Scientist: Which surface of the target does this antibody Fv cover? The target is the exodeoxyribonuclease 7 small subunit from Alphaproteobacteria.

Target: MNEQPVEQMDFETALAELETIVRTLEQGDEPLDRSIALYQRAETLKKHCETRLKSARERIEKITLDADGNPAGAEPFDAG

Starting design: VH: EVQLVQSGAEVKKPGSSVKVSCKASGGFFFLRTISWVRQAPGQGLEWMGAISPLYGIINYAQKFQGRVTITADESTSTAYMELSSLRSEDTAVYYCARRLPQNPSRNYWGQGTLVTVSS VL: NFMLTQPHSVSESPGKTVTISCTRSSGNIGSRPLQWYQQRPGSAPTTVIYEGNKRPSGVPDRFSGSIDSSSNSASLTISGLKTEDEADYYCQSYGSSYLYMIFGGGTKLTVL

In silico complex, binder last:
């Protein structure tokens, strides 16, 4: 479990923790209070990831986010 | 466990279009990379394209470029694949599969949607 | 981009061992994660091996996978064959992006 404040996390670390939270919640074994805390942290991590992606796109348009599974040659779309 | 539920079987005429849906349960749809793969009768698995809502990216197989449109609707946790200008060769079972962005090895598959193209 | 080549069919008797090959045409097979799927008639594919040699929970340990860098190939080995193992088997990897899935042509396993 990463104890680092979310605002200090780089994108890859935040995304990895977010995926871990998703897998944990999908197992369905967590007590209610723990599940609520995990959902709240996941929402914070999601916003952080969105901010980092926006910043990276503004600086390094076509190359930047293909480090760990970003698709090369993909078409952009409005993700909402 | 999270499941993918696809829309029901369809019978279509040549020249028409079909839109297959793929609903993901369990939340966090924005993280789900959704792949579309089809299988004609007696044939192998053929990748058609994929969508990553997190990165805002779509990729289409060259063979289907111009005929396939893949979309996603986060509010309903549903991905769609639309194939236009249908031919008899497009008769196939259409599958969606999902994964997390940093886990490309663990795809989970929907039940498949049979699309039959006949006059 | 590359191709993954599998034999069209293999057969073997119950209780025996079968190996299904998957050869990558160009580039290093170890450079991308390689999966094996089992597909029974009328059903969606299911993962029996991921990342070359790992089994998801629920898959019997008689299923194993390996990568051979010298022949640029992957192998799915099924020991102690059972009639329920009769299915089509596909190897799968990724091309230039992790959105682009590349499948082998599939192998029909017959258990005689």
């Amino acid at each position: 479990m990463n104890e680092q404040p979310v605002e200090q996390m780089d994108f890859e670390t935040a995304l990895a923790e977010l995926e871990t939270i998703v897998r944990t919640l999908e197992q369905g074994d967590e007590p209610l209070d723990r599940s609520i805390a995990l959902y709240q942290r996941a929402e914070t991590l999601k916003k952080h990831c969105e901010t980092r992606l926006k910043s990276a796109r503004e600086r390094i348009e076509k190359i930047t986010l293909d480090a760990d599974g970003n698709p090369a040659g993909a078409e952009p779309f409005d993700a909402g | 466990e999270v499941q993918l539920v696809q829309s029901g079987a369809e019978v279509k005429k040549p020249g028409s279009s079909v839109k297959v849906s793929c609903k993901a349960s369990g939340g966090f749809f924005f993280l789900r990379t959704i792949s579309w793969v089809r299988q004609a009768p007696g044939q192998g698995l053929e990748w058609m394209g994929a969508i990553s809502p997190l990165y805002g990216i779509i990729n289409y197989a060259q063979k289907f470029q111009g005929r396939v449109t893949i979309t996603a609707d986060e509010s309903t946790s549903t991905a769609y694949m639309e194939l236009s200008s249908l031919r008899s060769e497009d008769t196939a079972v259409y599958y969606c599969a999902r994964r997390l962005p940093q886990n490309p090895s663990r795809n989970y598959w929907g039940q498949g949607t049979l699309v039959t193209v006949s006059s | 981009n590359f191709m993954l080549t599998q034999p069209h069919s293999v057969s073997e008797s119950p209780g025996k061992t079968v190996t299904i090959s998957c050869t990558r045409s160009s580039g290093n097979i170890g450079s991308r994660p390689l999966q094996w799927y089992q597909q029974r008639p009328g059903s969606a594919p299911t993962t029996v091996i991921y990342e070359g040699n790992k089994r998801p929970s629920g898959v019997p340990d008689r299923f194993s996978g390996s990568i051979d860098s010298s022949s640029n190939s992957a192998s799915l080995t099924i020991s102690g064959l059972k009639t329920e193992d009769e299915a089509d088997y596909y190897c799968q990897s990724y091309g230039s992006s992790y959105l682009y899935m590349i499948f082998g042509g599939g192998t029909k396993l017959t258990v005689l």

Colleague: It covers a helical face of hydrophobic and charged side chains, plus a loop near the C-terminus. All structures and binding effects here are computed estimates, untested by experiment. Binder residues take H: or L: for the heavy or light chain, target residues have no prefix, and numbering is sequential along each chain.

Scientist: Start with H:Y55A and L:L99I. H:Tyr55 rests against Phe11 and Leu53 and has a backbone hydrogen bond with Arg57, while L:Leu99 has no stable contact. Is the predicted effect on binding a gain, a loss, or neutral?

Colleague: A loss, so the starting sequence remains the working design. The variant cannot be placed reliably on the target. Alanine probably leaves a gap where the aromatic ring covers two hydrophobic residues.

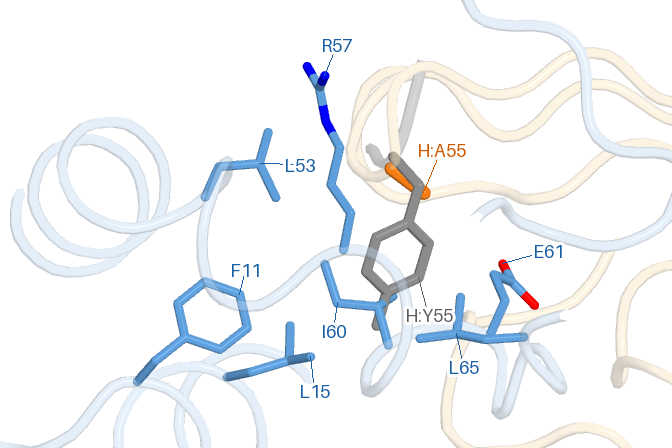
H:Y55A near Phe11, Leu53 and Arg57, with the old side chain gray, the new one orange and target residues blue. Each close-up shows one of several predicted models, with close polar atoms joined by dashes; the description keeps to bonds found in a majority of the models.

Scientist: H:Gln102 lies against Leu15 and Glu19, with a backbone hydrogen bond to the latter, and H:Asn103 grazes Glu19. Does predicted binding rise after H:Q102L and H:N103S?

Colleague: Yes, it rises, and this becomes the working design. H:Leu102 keeps glutamine's contacts and adds Ala16, H:Ser103 hydrogen-bonds to Glu19 and Arg23, and H:Pro101 moves its contact from Glu19 to Leu15. Leucine plausibly suits the nonpolar patch and serine its charged border, though their contributions aren't separated.

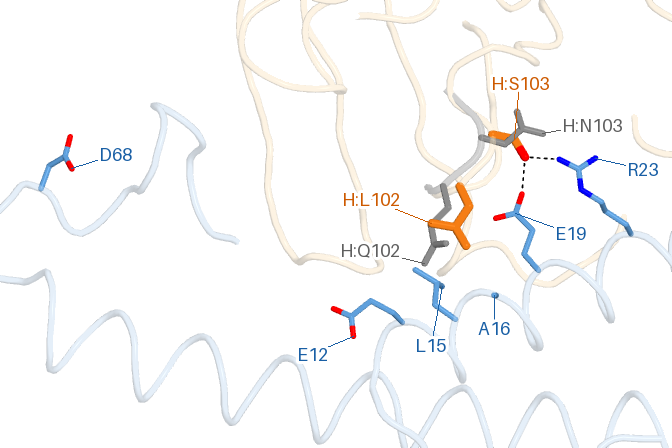
H:Q102L and H:N103S near Leu15, Ala16, Glu19 and Arg23.

Scientist: Quick check on H:I57L, H:L102Q and L:P33S. H:Ile57 touches Ala74, H:Leu102 covers that patch, and L:Pro33 has no regular target partner. Predicted gain, loss, or wash?

Colleague: Loss. H:Leu57 lets go of Ala74 and H:Gln102 of Ala16. Reduced nonpolar contact may outweigh a new salt bridge between H:Arg98 and Glu26.

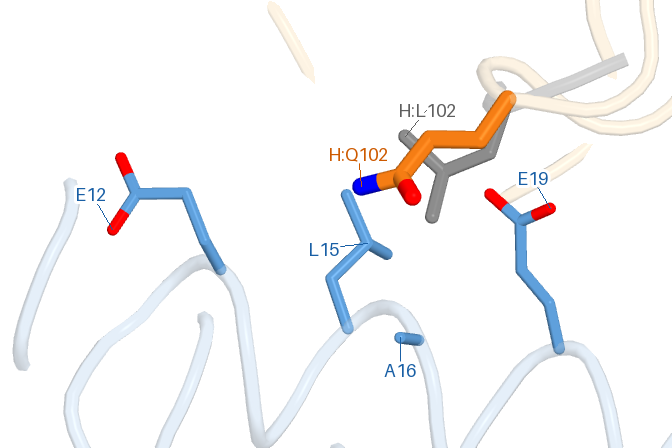
H:L102Q beside Leu15, Ala16 and Glu19.

Scientist: Take H:R32N, H:I57M and H:L100N. H:Arg32 forms a salt bridge with Glu26, H:Ile57 meets Ala74, and H:Leu100 lies across Glu19, Val22 and Arg23. Does modeled affinity go up or down?

Colleague: Far down, with no dependable binding arrangement. The short, neutral asparagines probably sacrifice both a charge pair and hydrophobic cover over Val22.

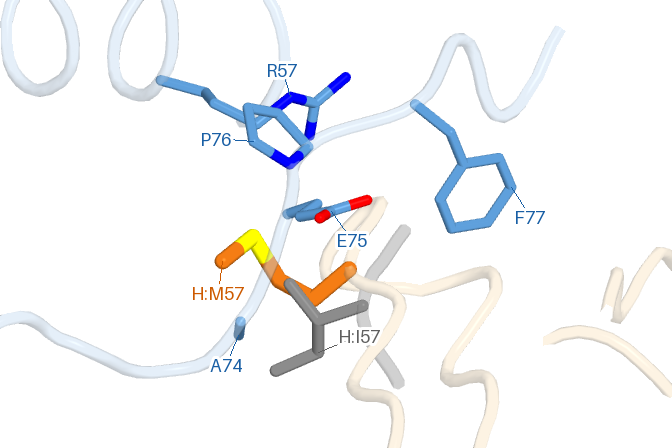
H:I57M near Ala74, Glu75, Pro76 and Phe77.

Scientist: Next, H:I51R, H:G56Y and H:I58W. Both isoleucines contact Phe77, while H:Gly56 and H:Ile58 make backbone-to-backbone hydrogen bonds with Phe77 and Glu75, respectively. Label the prediction gain, loss, or neutral.

Colleague: Loss. The binder shifts and both bonds disappear. H:Tyr56 leans on Phe77, but H:Arg51 loses contact and H:Trp58 only brushes Glu75. Three larger side chains may prevent close backbone pairing with the target loop.

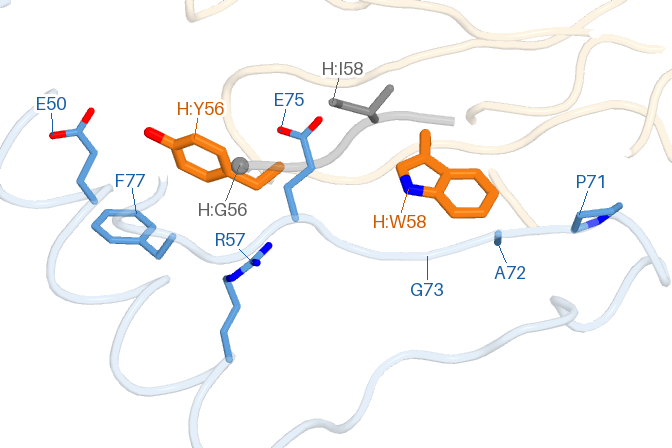
H:G56Y and H:I58W near Glu75 and Phe77.

Scientist: H:Leu54 sits against Leu15 and Leu53, and H:Ile57 against Ala74. Is binding expected to rise after H:L54E and H:I57T?

Colleague: No, it falls sharply, and the binder's position becomes uncertain. A likely cause is the cost of stripping water from a charged glutamate between two leucines, though threonine may contribute.

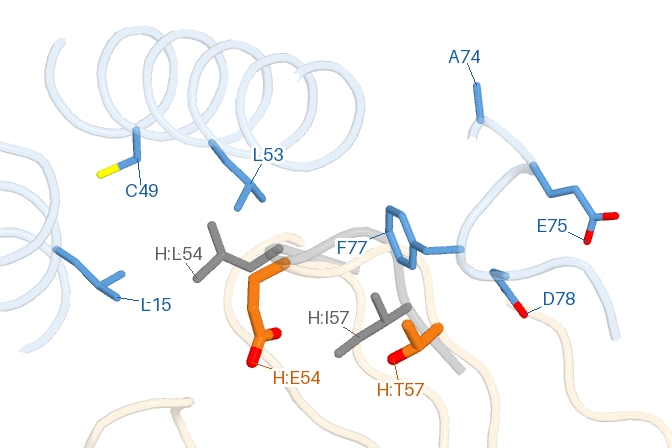
H:L54E and H:I57T near Leu15, Leu53 and Ala74.

Scientist: Now H:L102Q and L:P33S, leaving H:Ile57 alone. The leucine touches Leu15, Ala16 and Glu19, and the proline nothing on the target consistently. Computed gain, loss, or wash?

Colleague: Loss, so this pair does harm even without H:I57L. The Ala16 contact goes again, and H:Arg98 again pairs with Glu26. Since L:Ser33 also makes no lasting contact, losing the leucine is the likelier cause.

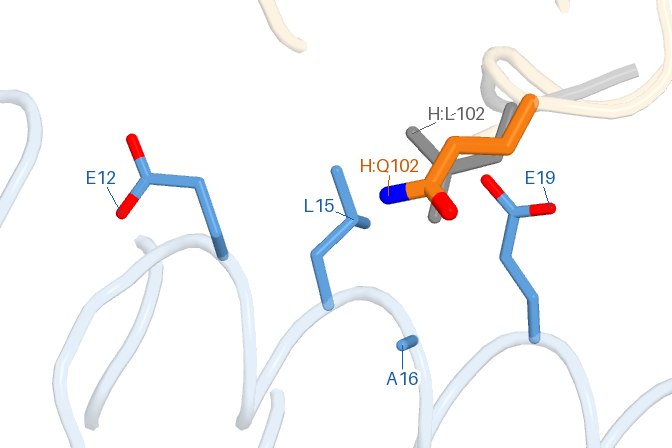
H:L102Q with Glu12, Leu15, Ala16 and Glu19.

Scientist: Consider H:F28G and H:Y55V. H:Phe28 nestles among Val22, Leu25, Tyr39 and Ala42, and H:Tyr55 covers Phe11 and Leu53. Does the variant gain or lose predicted affinity?

Colleague: It loses a great deal, and no trustworthy complex emerges. Removing both rings presumably uncovers two hydrophobic patches, and glycine may also loosen the first heavy-chain binding loop.

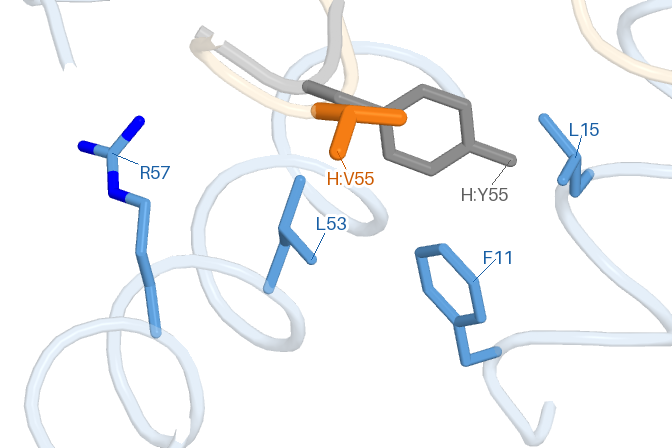
H:Y55V near Phe11, Leu15, Leu53 and Arg57.

Scientist: H:I51N and H:P101S replace residues touching Phe77 and Leu15, respectively. How would you label the modeled effect on binding?

Colleague: A loss. H:Asn51 leaves Phe77, while H:Ser101 makes a backbone hydrogen bond with Glu19. The binder moves: H:Phe28 trades Leu25 for Leu18 and Lys46, H:Leu54 loses Leu53, H:Tyr55 loses Phe11, and H:Glu74 approaches the similarly charged Glu50. The new bond apparently cannot repay the disturbed hydrophobic packing.

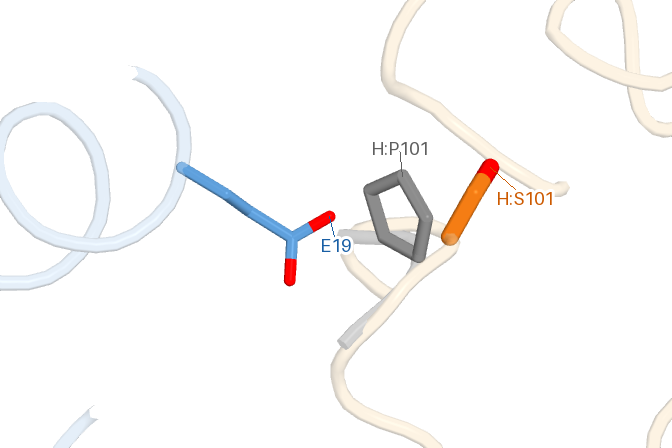
H:P101S near Glu19, with the old binder laid onto the new pose.

Scientist: H:Phe30 contacts Leu18 and Lys46, and H:Pro101 contacts Leu15. Does computed binding rise with H:F30Y and H:P101G?

Colleague: No, it drops steeply, leaving no reliable structure to inspect. Tyrosine's hydroxyl may be awkward to bury, or swapping rigid proline for glycine may make the third heavy-chain loop too flexible.

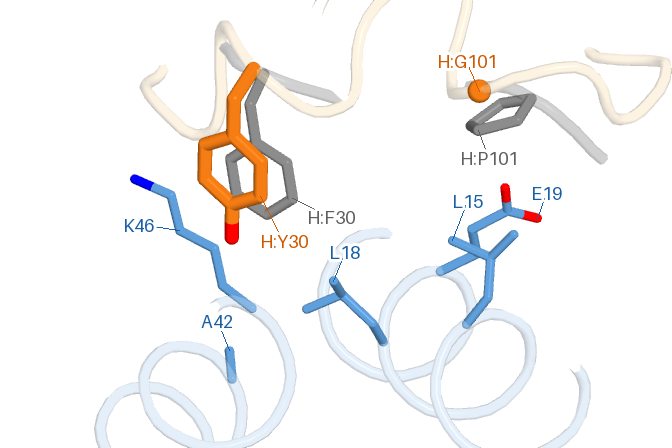
H:F30Y and H:P101G near Leu15, Leu18 and Lys46.

Scientist: Check H:F30K with H:L100Y. The phenylalanine lies on Leu18 and Lys46, the leucine on Glu19, Val22 and Arg23. Expected gain, loss, or wash?

Colleague: A large loss, without a convincing placement. The new lysine would bring positive charge near Lys46, and tyrosine may be too bulky for leucine's place against the helix. Either could be responsible.

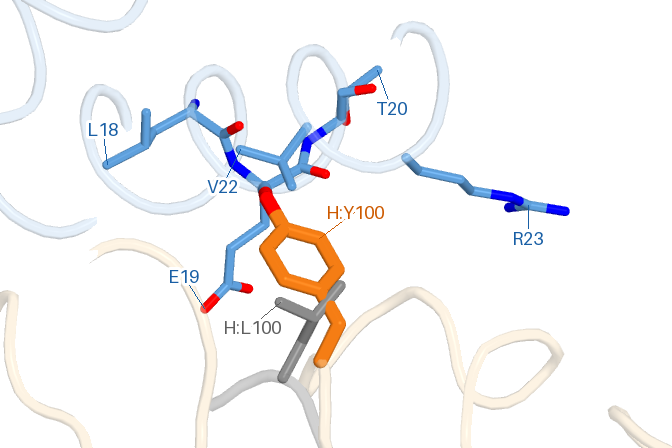
H:L100Y beside Glu19, Val22 and Arg23.

Scientist: H:F30Q, H:Y55F and H:L102R alter the residues covering Leu18, Phe11 and Ala16, respectively. Tell me whether predicted affinity is gained or lost.

Colleague: Lost, by a wide margin, and the new contacts are uncertain. Glutamine and arginine put polar groups on nonpolar surfaces, which could be enough. That leaves open whether the hydroxyl of H:Tyr55 matters.

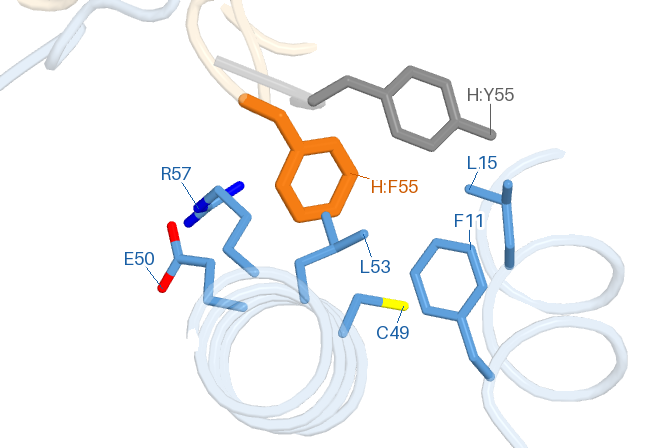
H:Y55F near Phe11, Leu53 and Arg57, with the variant laid onto the earlier design's pose.

Scientist: Now H:I51L, H:G56A and H:I57M. H:Ile51 touches Phe77, H:Gly56 bonds to its backbone, and H:Ile57 meets Ala74. Is the prediction gain, loss, or neutral?

Colleague: Neutral, so the working design stays. H:Leu51 and H:Ala56 preserve the Phe77 interactions, H:Met57 skims Glu75, Pro76 and Phe77, and H:Arg98 pairs with Glu26. These modest substitutions seem to retain enough of the fit against the loop.

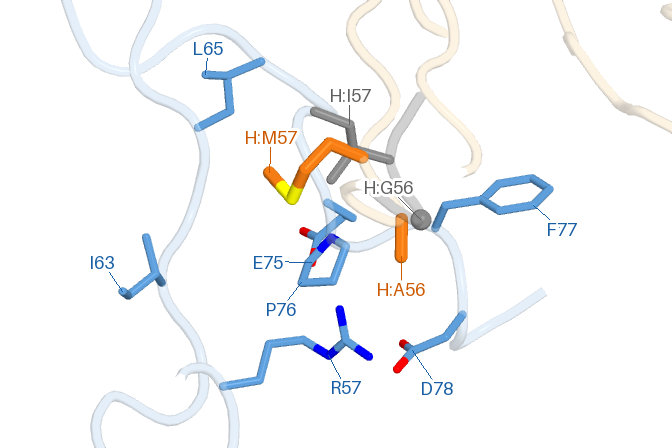
H:G56A and H:I57M near Glu75, Pro76 and Phe77.

Scientist: H:Arg32 pairs with Glu26, H:Gly56 bonds to Phe77, and H:Ile57 touches Ala74. Does modeled binding rise after H:R32Y, H:G56E and H:I57L?

Colleague: Yes, and all three enter the working design. The binder repositions, H:Tyr32 hydrogen-bonds to Glu26, and H:Arg98 takes over the salt bridge. H:Glu56 gives up the Phe77 bond to lie against Arg57, while H:Leu57 grazes Pro76 and Phe77. H:Leu54 loses Leu15 and H:Glu74 its salt bridge with Lys46, but H:Arg106 no longer sits close to Arg23. Better charge matching may explain the gain, though no substitution can be credited alone.

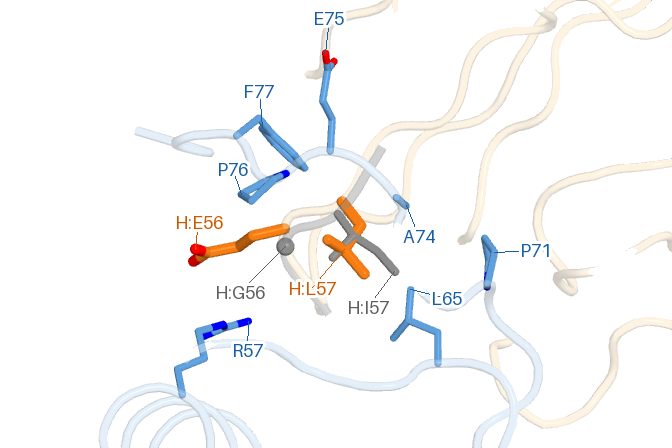
H:I57L and H:G56E near Arg57, Pro76 and Phe77.

Scientist: Quick check on H:L31I and H:T33V. H:Leu31 rests on Leu18 and Val22, and H:Thr33 has no persistent target contact. Predicted gain, loss, or wash?

Colleague: Gain, and both are kept. H:Ile31 has the same partners and H:Val33 still has none, so their contacts don't explain it. The binder shifts and H:Tyr32 now also presses against Glu26, perhaps because its neighbors reshape the loop.

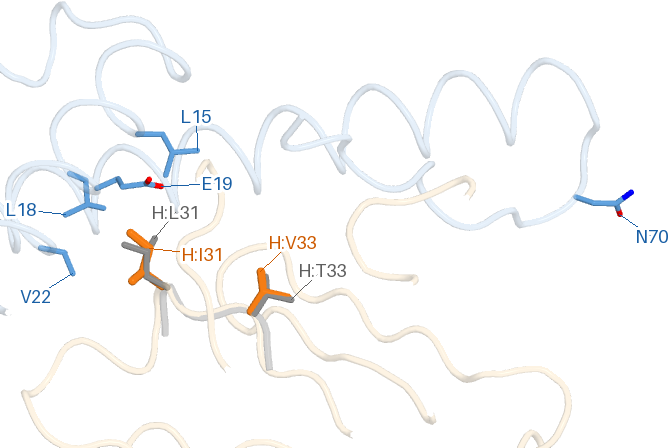
H:L31I and H:T33V near Leu18 and Val22.

Scientist: Which design comes out best overall?

Colleague: The one carrying H:L31I, H:R32Y, H:T33V, H:G56E, H:I57L, H:Q102L and H:N103S. It is predicted to bind far better than the start, with moderate confidence in its modeled interface.

Final design: VH: EVQLVQSGAEVKKPGSSVKVSCKASGGFFFIYVISWVRQAPGQGLEWMGAISPLYELINYAQKFQGRVTITADESTSTAYMELSSLRSEDTAVYYCARRLPLSPSRNYWGQGTLVTVSS VL: NFMLTQPHSVSESPGKTVTISCTRSSGNIGSRPLQWYQQRPGSAPTTVIYEGNKRPSGVPDRFSGSIDSSSNSASLTISGLKTEDEADYYCQSYGSSYLYMIFGGGTKLTVL

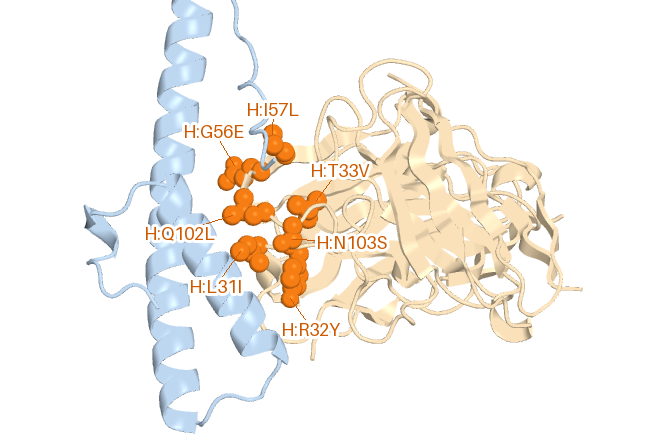
The final complex, with the target pale blue, the binder pale orange and side chains that differ from the start as orange spheres.

Scientist: So what does this target want from a binder?

Colleague: The predictions favor hydrophobic cover of its helices by the heavy chain. That means aromatic rings from H:Phe28 on Val22, Leu25 and Tyr39, H:Phe30 on Leu18 and Lys46, and H:Tyr55 on Phe11 and Leu53. Aliphatic side chains fill in, with H:Ile31 and H:Leu100 on Val22, H:Leu54 on Leu53, H:Pro101 on Leu15, and H:Leu102 reaching Ala16.

Around that core they favor matched polar partners: H:Tyr32 and H:Arg98 for Glu26, H:Ser103 for Glu19 and Arg23, and H:Glu56, which forms a salt bridge with Arg57 in the final model. They disfavor shrinking the aromatic residues, putting charged or polar groups in the core, and crowding the Phe77 loop with several bulky side chains, although each lesson rests on substitutions made in combination.